# A nanobody interface on chorismate mutase

The target, chorismate mutase from Nitrosopumilus sp. (possibly one domain of it): MGEPNLSSLDEIRSNIDEIDKEIVALLCKRGELVKHAARFKPHPSNVKDLKRLEQIIEKVTSYAKEVNFDSFTIENIYRNMIEQYIQLEMKTYSDLRGSNSNK

The starting nanobody (VHH): QVQLQESGGGLVQPGGSLRLSCAASGSVSRPSIMGWYRQTPGNQRELVATILGPFVMRYADSLKGRFTISRENAENTVYLQMNSLKPEDTAIYYCKYKALKLSGPDEIYWGQGTQVTVSS

Co-folded model of the target and the binder:
Amino acid sequence: MGEPNLSSLDEIRSNIDEIDKEIVALLCKRGELVKHAARFKPHPSNVKDLKRLEQIIEKVTSYAKEVNFDSFTIENIYRNMIEQYIQLEMKTYSDLRGSNSNK
Amino acid sequence: QVQLQESGGGLVQPGGSLRLSCAASGSVSRPSIMGWYRQTPGNQRELVATILGPFVMRYADSLKGRFTISRENAENTVYLQMNSLKPEDTAIYYCKYKALKLSGPDEIYWGQGTQVTVSS
Repeated sequence: MGEPNLSSLDEIRSNIDEIDKEIVALLCKRGELVKHAARFKPHPSNVKDLKRLEQIIEKVTSYAKEVNFDSFTIENIYRNMIEQYIQLEMKTYSDLRGSNSNK
Repeated sequence: QVQLQESGGGLVQPGGSLRLSCAASGSVSRPSIMGWYRQTPGNQRELVATILGPFVMRYADSLKGRFTISRENAENTVYLQMNSLKPEDTAIYYCKYKALKLSGPDEIYWGQGTQVTVSS
């Protein structure tokens, strides 16, 4: 069968649970890379890269469209996710600056 | 470079079945979108099916229910199961591989094609 078995709510939830385990691991890994990126940004204005954001959005929505998935859903998820990572990066940037200011 | 090796085409009677396969090799990347297109003489290539991962699939509306795309766990090989074949399914079937690139242009590769002929 080319599609997952969706014959019961319990089977659907079990499939979603397996996907969510992978998603959360990837989100944490992404977050660690975002925190490391703060070390290479000389100014806080570099944390919000709107050109990079729109490039990411265009690509992920185009991939969703290619497989006939609702690209609006994917866009909204990615925009909210990236906003949270911007906040995480800004905090990391501020912590690095605070550590340096003790001298 | 990605190389695509298609197989499984041939001659079949109406109502019969065929299973096409396409193996990607070389500098393959993950994730990728793979799929099947077909072309009849005098026409442009048309979508048959695409797949991202094992579960996200798109089919041409007219072929839904008769054709099934699937993918190996390693994402290097895709299959097209074609059932209830009709003479209008006669075409060259091409495998497509698209490497997802968030920076710069996507990299797109096509197979050489495999002939499917459904005798009337």

The site combined helical target residues from Arg52 to Val67, the loop residue Asn68 and a loop near the target's N-terminus. The binder's CDR3 lay along target Arg52, Lys59, Tyr63 and Glu66, CDR1 touched Tyr63 and Glu66, and CDR2 covered Glu66 to Asn68, Glu3 and Pro4. Numbering is sequential along each chain and follows no antibody scheme.

All structures and binding effects here were computed, not measured. Each variant was made from the best design so far, called the baseline, and compared with it.

## Contacts along the target helix

In comparison to the baseline, the binder carrying T50F/D106Y showed a loss of predicted affinity. Binder Thr50 had hydrogen-bonded to the backbone of target Glu66, while binder Asp106 had formed a salt bridge with target Lys59 and a hydrogen bond with Tyr63. The aromatic replacements removed a hydroxyl and a negative charge, but the variant could not be placed reliably, so neither loss could be singled out.

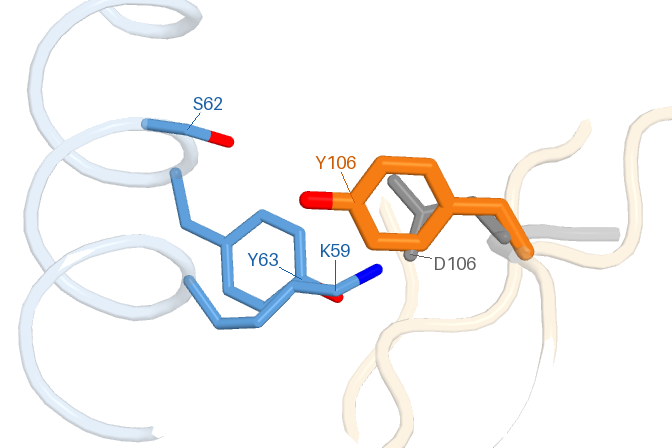
D106Y laid onto the earlier pose near target Lys59, Ser62 and Tyr63, with the old side chain gray, the new one orange and target residues blue. In every panel, a dashed line is a polar contact in that particular model; the text counts only contacts that most of the models share.

Under R58G/L102V, predicted affinity moved downward. Binder Arg58 had rested against target Val67 and Asn68, and binder Leu102 against target Lys59. Both swaps shortened contacting side chains and may have cost buried surface, though the modelled pose was too uncertain to tell.

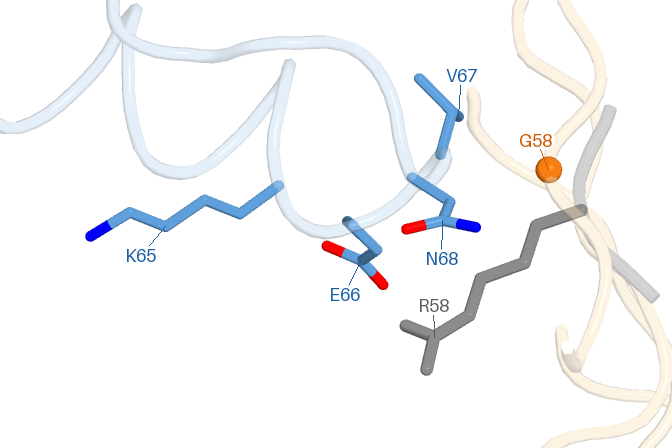
R58G beside target Lys65, Glu66, Val67 and Asn68.

In this binder, V56A boosted predicted binding, and it became the baseline. The smaller CDR2 side chain still touched target Val67. Binder Arg58 gained contact with target Glu66, while binder Lys96 lost its salt bridge to that residue. Trimming the branched valine may have let CDR2 settle more comfortably against the helix.

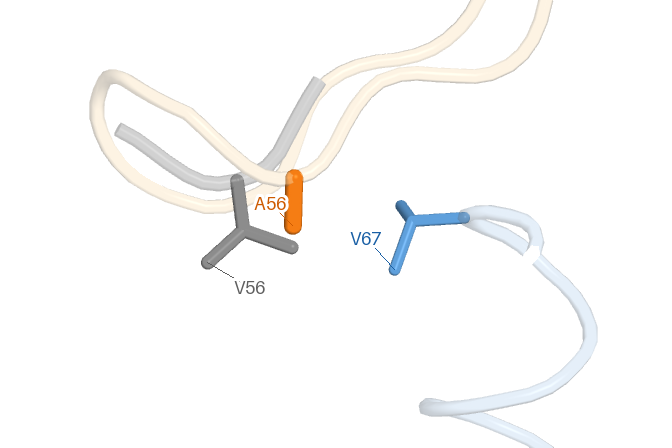
V56A next to target Val67.

Compared with the new baseline, the binder carrying S103R/G104S/P105M showed a large loss of predicted affinity. In CDR3, Ser103 had hydrogen-bonded to target Arg52, Gly104 had made a backbone hydrogen bond to target Lys59, and Pro105 had only grazed that lysine. No dependable pose emerged. An arginine facing Arg52 could be repelled, and replacing both glycine and proline could reshape the loop.

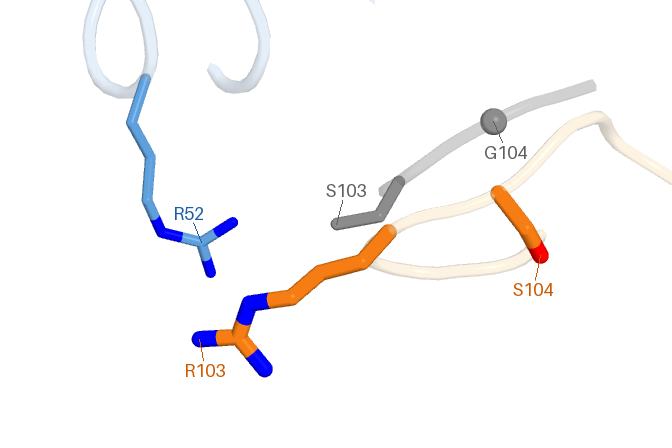
S103R and G104S laid onto the earlier pose near target Arg52.

## CDR1 and the CDR2 turn

Under I33H/P54S/F55Y, predicted affinity fell steeply. Binder Ile33 in CDR1 had lain against target Tyr63 and Glu66. In CDR2, Phe55 had covered target Pro4, and Pro54 had brushed Glu3. All three swaps added polarity, which may have suited these contacts poorly, but the variant's position on the target was unresolved.

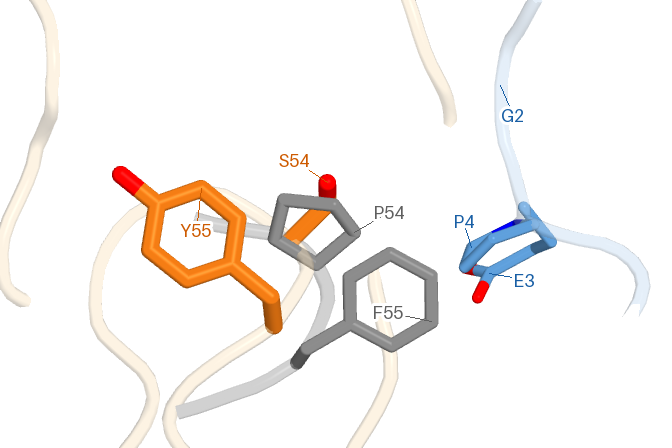
F55Y and P54S laid onto the earlier pose near target Gly2, Glu3 and Pro4.

In this binder, I33G/M57F greatly reduced predicted binding. Glycine removed the CDR1 side chain that had met target Tyr63 and Glu66, and phenylalanine replaced a CDR2 methionine that only skimmed target Val67 and Asn68. The model gave no trustworthy arrangement. This variant and the previous one both gave up Ile33, suggesting that it mattered without isolating it.

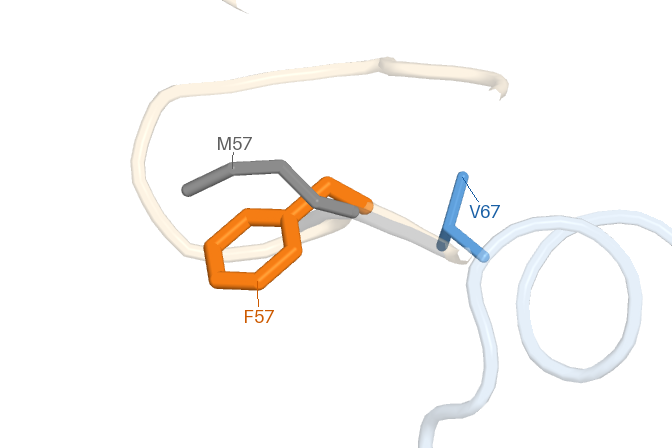
M57F laid onto the earlier pose near target Val67.

## Around target Glu66 and Lys59

In comparison to the baseline, the binder carrying R58K/K101N showed a gain in predicted affinity, and both swaps were carried forward. Binder Lys58 touched target Glu66, Val67 and Asn68, as the arginine had. Binder Asn101 kept the backbone hydrogen bonds to target Lys59 and Tyr63. The unchanged contacts did not explain the gain, although removing a positive charge near Lys59 may have helped.

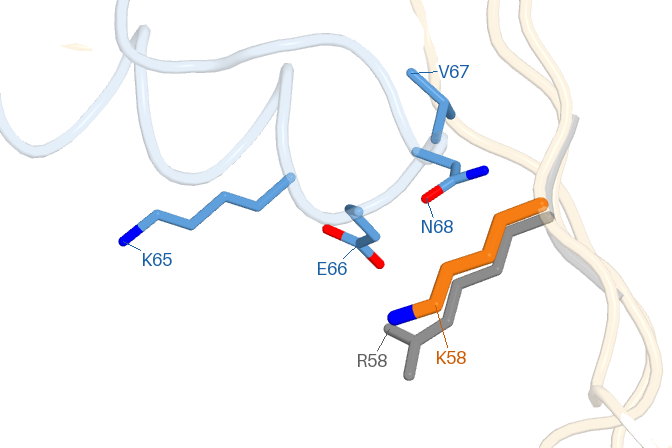
R58K beside target Lys65, Glu66, Val67 and Asn68.

Under K58S/L102Y, predicted affinity dropped sharply. Binder Ser58 reached only target Val67. Binder Tyr102 kept the leucine's contacts with target Lys59 and Tyr63, adding Val60 and a backbone hydrogen bond to Arg52. However, binder Leu52 lost target Val67, and binder Asn101 lost its bond to Tyr63. The new contacts apparently failed to offset disturbances across both loops.

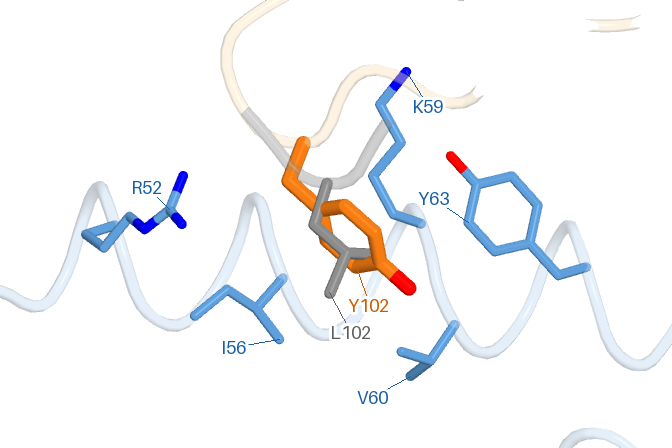
L102Y among target Arg52, Ile56, Lys59, Val60 and Tyr63.

In this binder, T50H reduced predicted binding. The histidine preserved the CDR2 hydrogen bond to the backbone of target Glu66, so the contacts offered no explanation. A ring may simply have fitted this spot less well than the compact threonine.

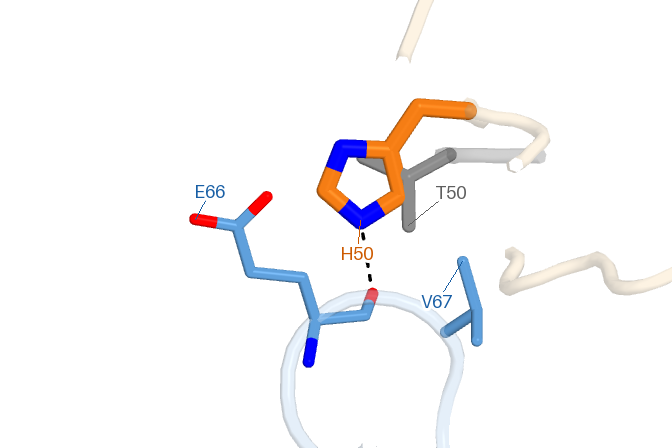
T50H beside target Glu66 and Val67.

Relative to the baseline, the binder carrying K58N showed essentially no change in predicted affinity, and Lys58 stayed. The asparagine touched target Val67 and Asn68 but no longer Glu66. This single swap suggested that binder position 58 needed neither a positive charge nor the Glu66 contact.

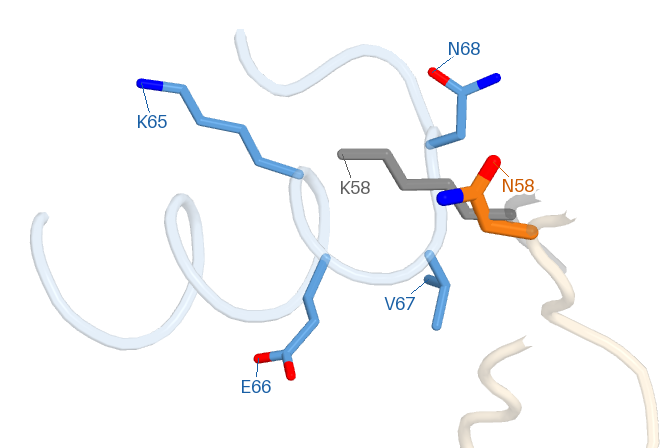
K58N beside target Lys65, Glu66, Val67 and Asn68.

Under T50Q/F55L/L102A, predicted affinity moved far downward. Binder Thr50 had bonded to the target's Glu66 backbone, Phe55 had met target Pro4 and Leu6, and Leu102 had leaned on target Lys59 and Tyr63. A longer polar residue at 50 and less hydrophobic surface at the other two positions were all possible causes, and no reliable pose was available to separate them.

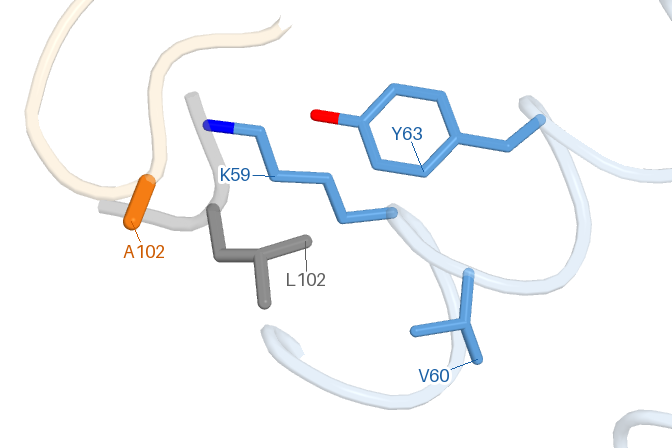
L102A near target Lys59, Val60 and Tyr63.

In this binder, N101T/L102D/G104D severely reduced predicted binding, leaving the pose uncertain. Binder Asn101 and Gly104 had both made backbone hydrogen bonds to target Lys59, with Leu102 against Lys59 and Tyr63. Acidic residues might seem suited to a lysine, but here they replaced a hydrophobic contact and a flexible glycine, possibly distorting the loop that held it.

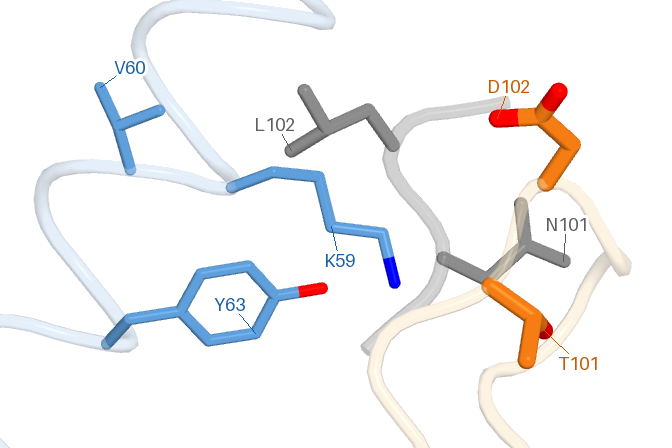
L102D and N101T laid onto the earlier pose near target Lys59, Val60 and Tyr63.

## The target's N-terminal loop and Val67

In comparison to the baseline, the binder carrying M57K/A99Q/E107D showed about the same predicted affinity and was not adopted. Binder Lys57 formed a salt bridge with target Glu3, replacing the methionine's faint contacts with Val67 and Asn68. CDR3 positions 99 and 107 had no lasting target contact before or after. A salt bridge to a terminal loop may be worth little when water competes for both charges.

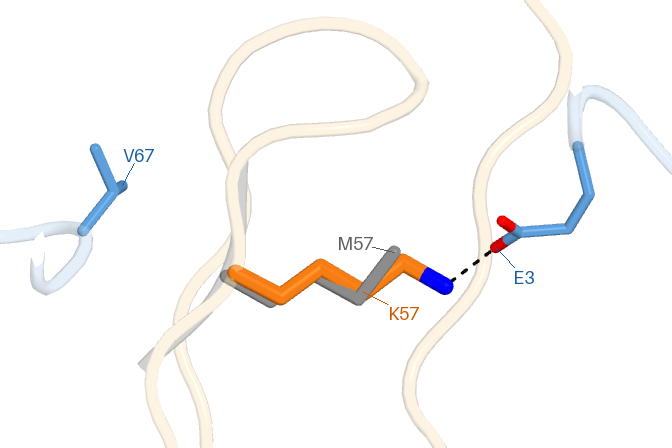
M57K with target Glu3 and Val67.

Under K58F/L100I, predicted affinity declined steeply. Binder Phe58 kept target Val67 and Asn68 but lost Glu66, and binder Ile100 still met target Tyr63. Binder Lys98 also stopped lying against Glu66. Since K58N had shed its Glu66 contact without evident cost, the aromatic bulk at 58 or the altered branching at 100 seemed a likelier cause.

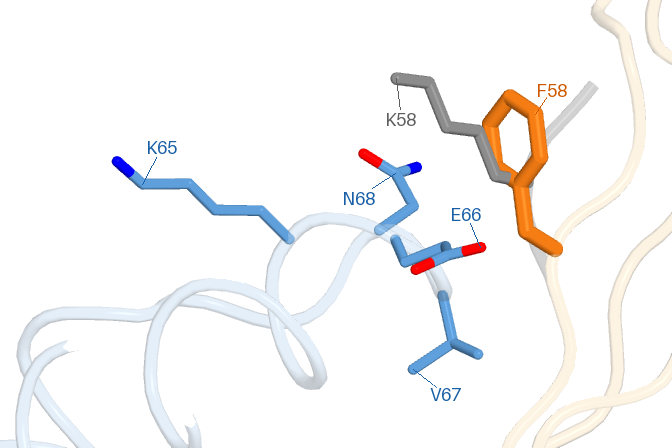
K58F beside target Lys65, Glu66, Val67 and Asn68.

In this binder, I51Y/A56L/L100I greatly reduced predicted binding. Binder position 51 traded a marginal contact with target Val67 for one with Gly2, and binder Leu56 reached target Phe69 as well as Val67. Binder Ile100 stayed on target Tyr63, but binder Leu102 lost that ring. Crowding at 56 would fit the earlier gain from alanine, though L100I, shared with the previous variant, was also suspect.

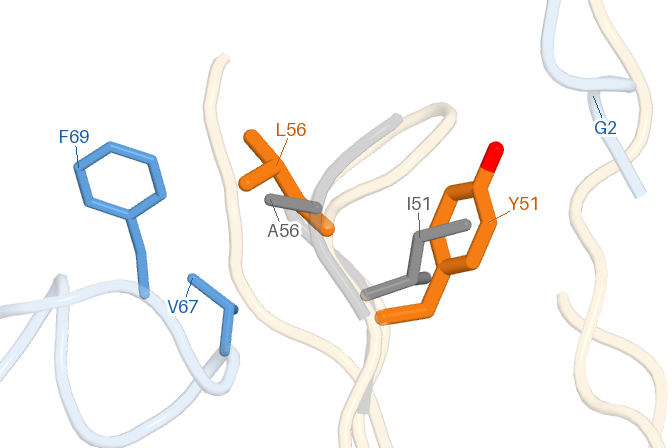
A56L and I51Y near target Gly2, Val67 and Phe69.

## CDR3 around target Tyr63

Against the baseline, the binder carrying K98D showed a loss of predicted affinity. Binder Lys98 had formed a salt bridge with target Glu66, whereas aspartate put a like charge beside it. Asp98 and binder Ile33 gained backbone hydrogen bonds to target Tyr63, Ile33 reached Val67, and binder Lys96 regained its bridge to Glu66. Meanwhile, binder Asn101 and Asp106 lost hydrogen bonds to Tyr63, and Leu102 lost contact with it. Charge repulsion probably drove this unfavorable rearrangement.

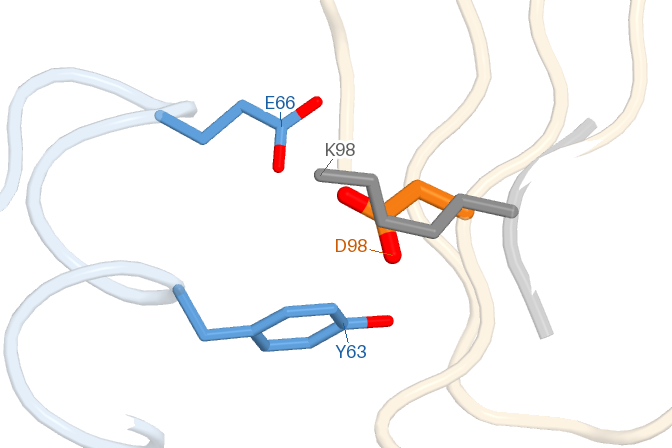
K98D beside target Tyr63 and Glu66.

Under F55L/M57K/L102I, predicted affinity moved upward, and all three swaps joined the baseline. Binder Leu55 kept the contacts with target Pro4 and Leu6, and binder Lys57 bridged to target Glu3. Binder Ile102 lay against target Ile56 instead of Lys59 and Tyr63, pairing two aliphatic side chains. That pairing may have helped, but no swap was isolated, and F55L and M57K had earlier appeared in a weaker and a neutral variant, respectively.

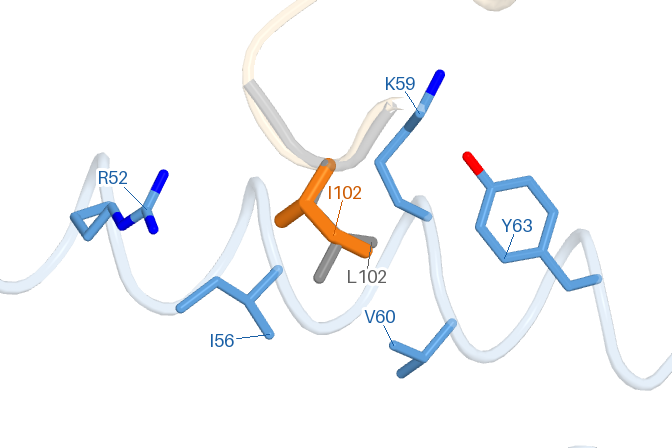
L102I among target Arg52, Ile56, Lys59, Val60 and Tyr63.

In this binder, K58Q/I102V/D106W sharply reduced predicted binding. Binder Gln58 added a hydrogen bond to the target's Glu66 backbone, and binder Val102 still touched target Ile56. Binder Trp106 lay across target Lys59, Ser62 and Tyr63 without the aspartate's salt bridge or hydrogen bond. Binder Ile33 and Lys96 gained the same contacts as under K98D, while Asn101 and Ser103 lost backbone bonds to target Tyr63 and Gln55. Losing Asp106 plausibly loosened CDR3, though the other swaps may have contributed.

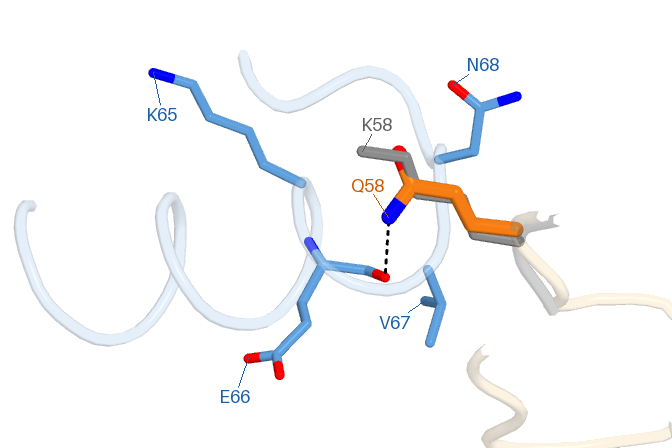
K58Q beside target Lys65, Glu66, Val67 and Asn68.

In comparison to the baseline, the binder carrying L100N/P105R showed a large loss of predicted affinity. Binder Leu100 had rested on target Tyr63, and binder Pro105 had lightly touched target Lys59. With no credible pose, any reason was tentative: asparagine offered the ring less hydrophobic surface, and arginine replaced a rigid residue with a positive charge near the lysine.

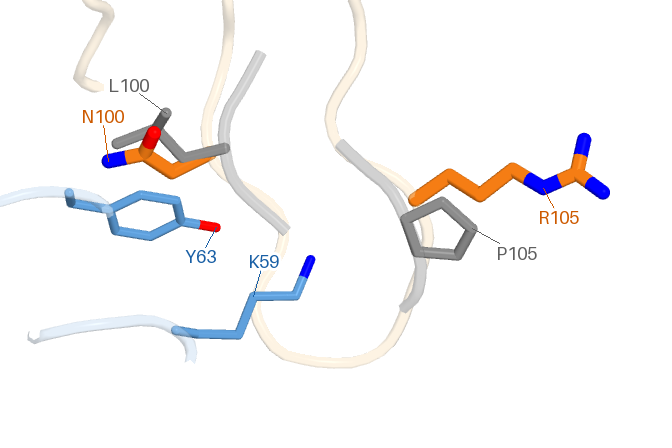
L100N and P105R near target Lys59 and Tyr63.

## What the target favors

The best design carried F55L/V56A/M57K/R58K/K101N/L102I. Its predicted binding was far better than that of the start, and its interface was modelled with moderate confidence.

Its sequence: QVQLQESGGGLVQPGGSLRLSCAASGSVSRPSIMGWYRQTPGNQRELVATILGPLAKKYADSLKGRFTISRENAENTVYLQMNSLKPEDTAIYYCKYKALNISGPDEIYWGQGTQVTVSS

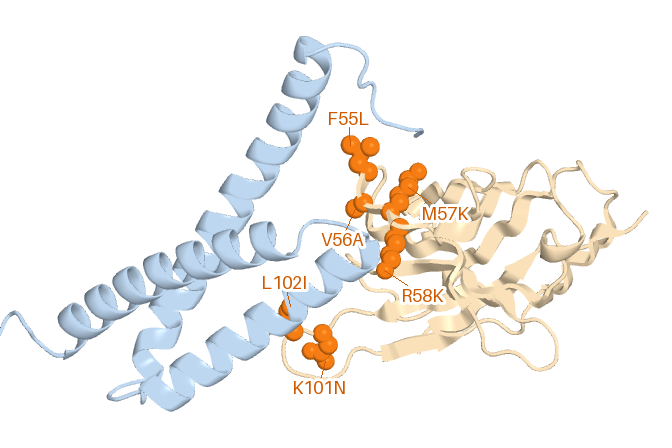
The whole final complex, with the target pale blue, the binder pale orange and side chains that differ from the start as orange spheres.

The predictions favored a binder built around target Lys59, Tyr63, Glu66 and Val67. Single swaps gave the clearest guidance: lysine over aspartate at binder position 98, facing Glu66; threonine over histidine at 50, against the Glu66 backbone; and alanine over valine at 56, beside Val67. Lysine and asparagine served about equally at 58.

Combined swaps gave less certain support for binder Ile33 and Leu100 against target Tyr63, and for Asp106 bonding to Lys59 and Tyr63. They also favored a CDR3 with Asn101, Ser103, Gly104 and Pro105 to present its hydrogen-bonding groups, and Ile102 against target Ile56. At the edge, binder Leu55 suited target Pro4 and Leu6, while Lys57 paired with Glu3 for no established gain.

The predictions argued against an acid facing target Glu66 and, more tentatively, against bulk at binder positions 50, 56 and 58 or new charges at 102 to 105. Extra contacts were a poor guide when they came at the expense of the CDR3 hydrogen bonds to target Lys59 and Tyr63.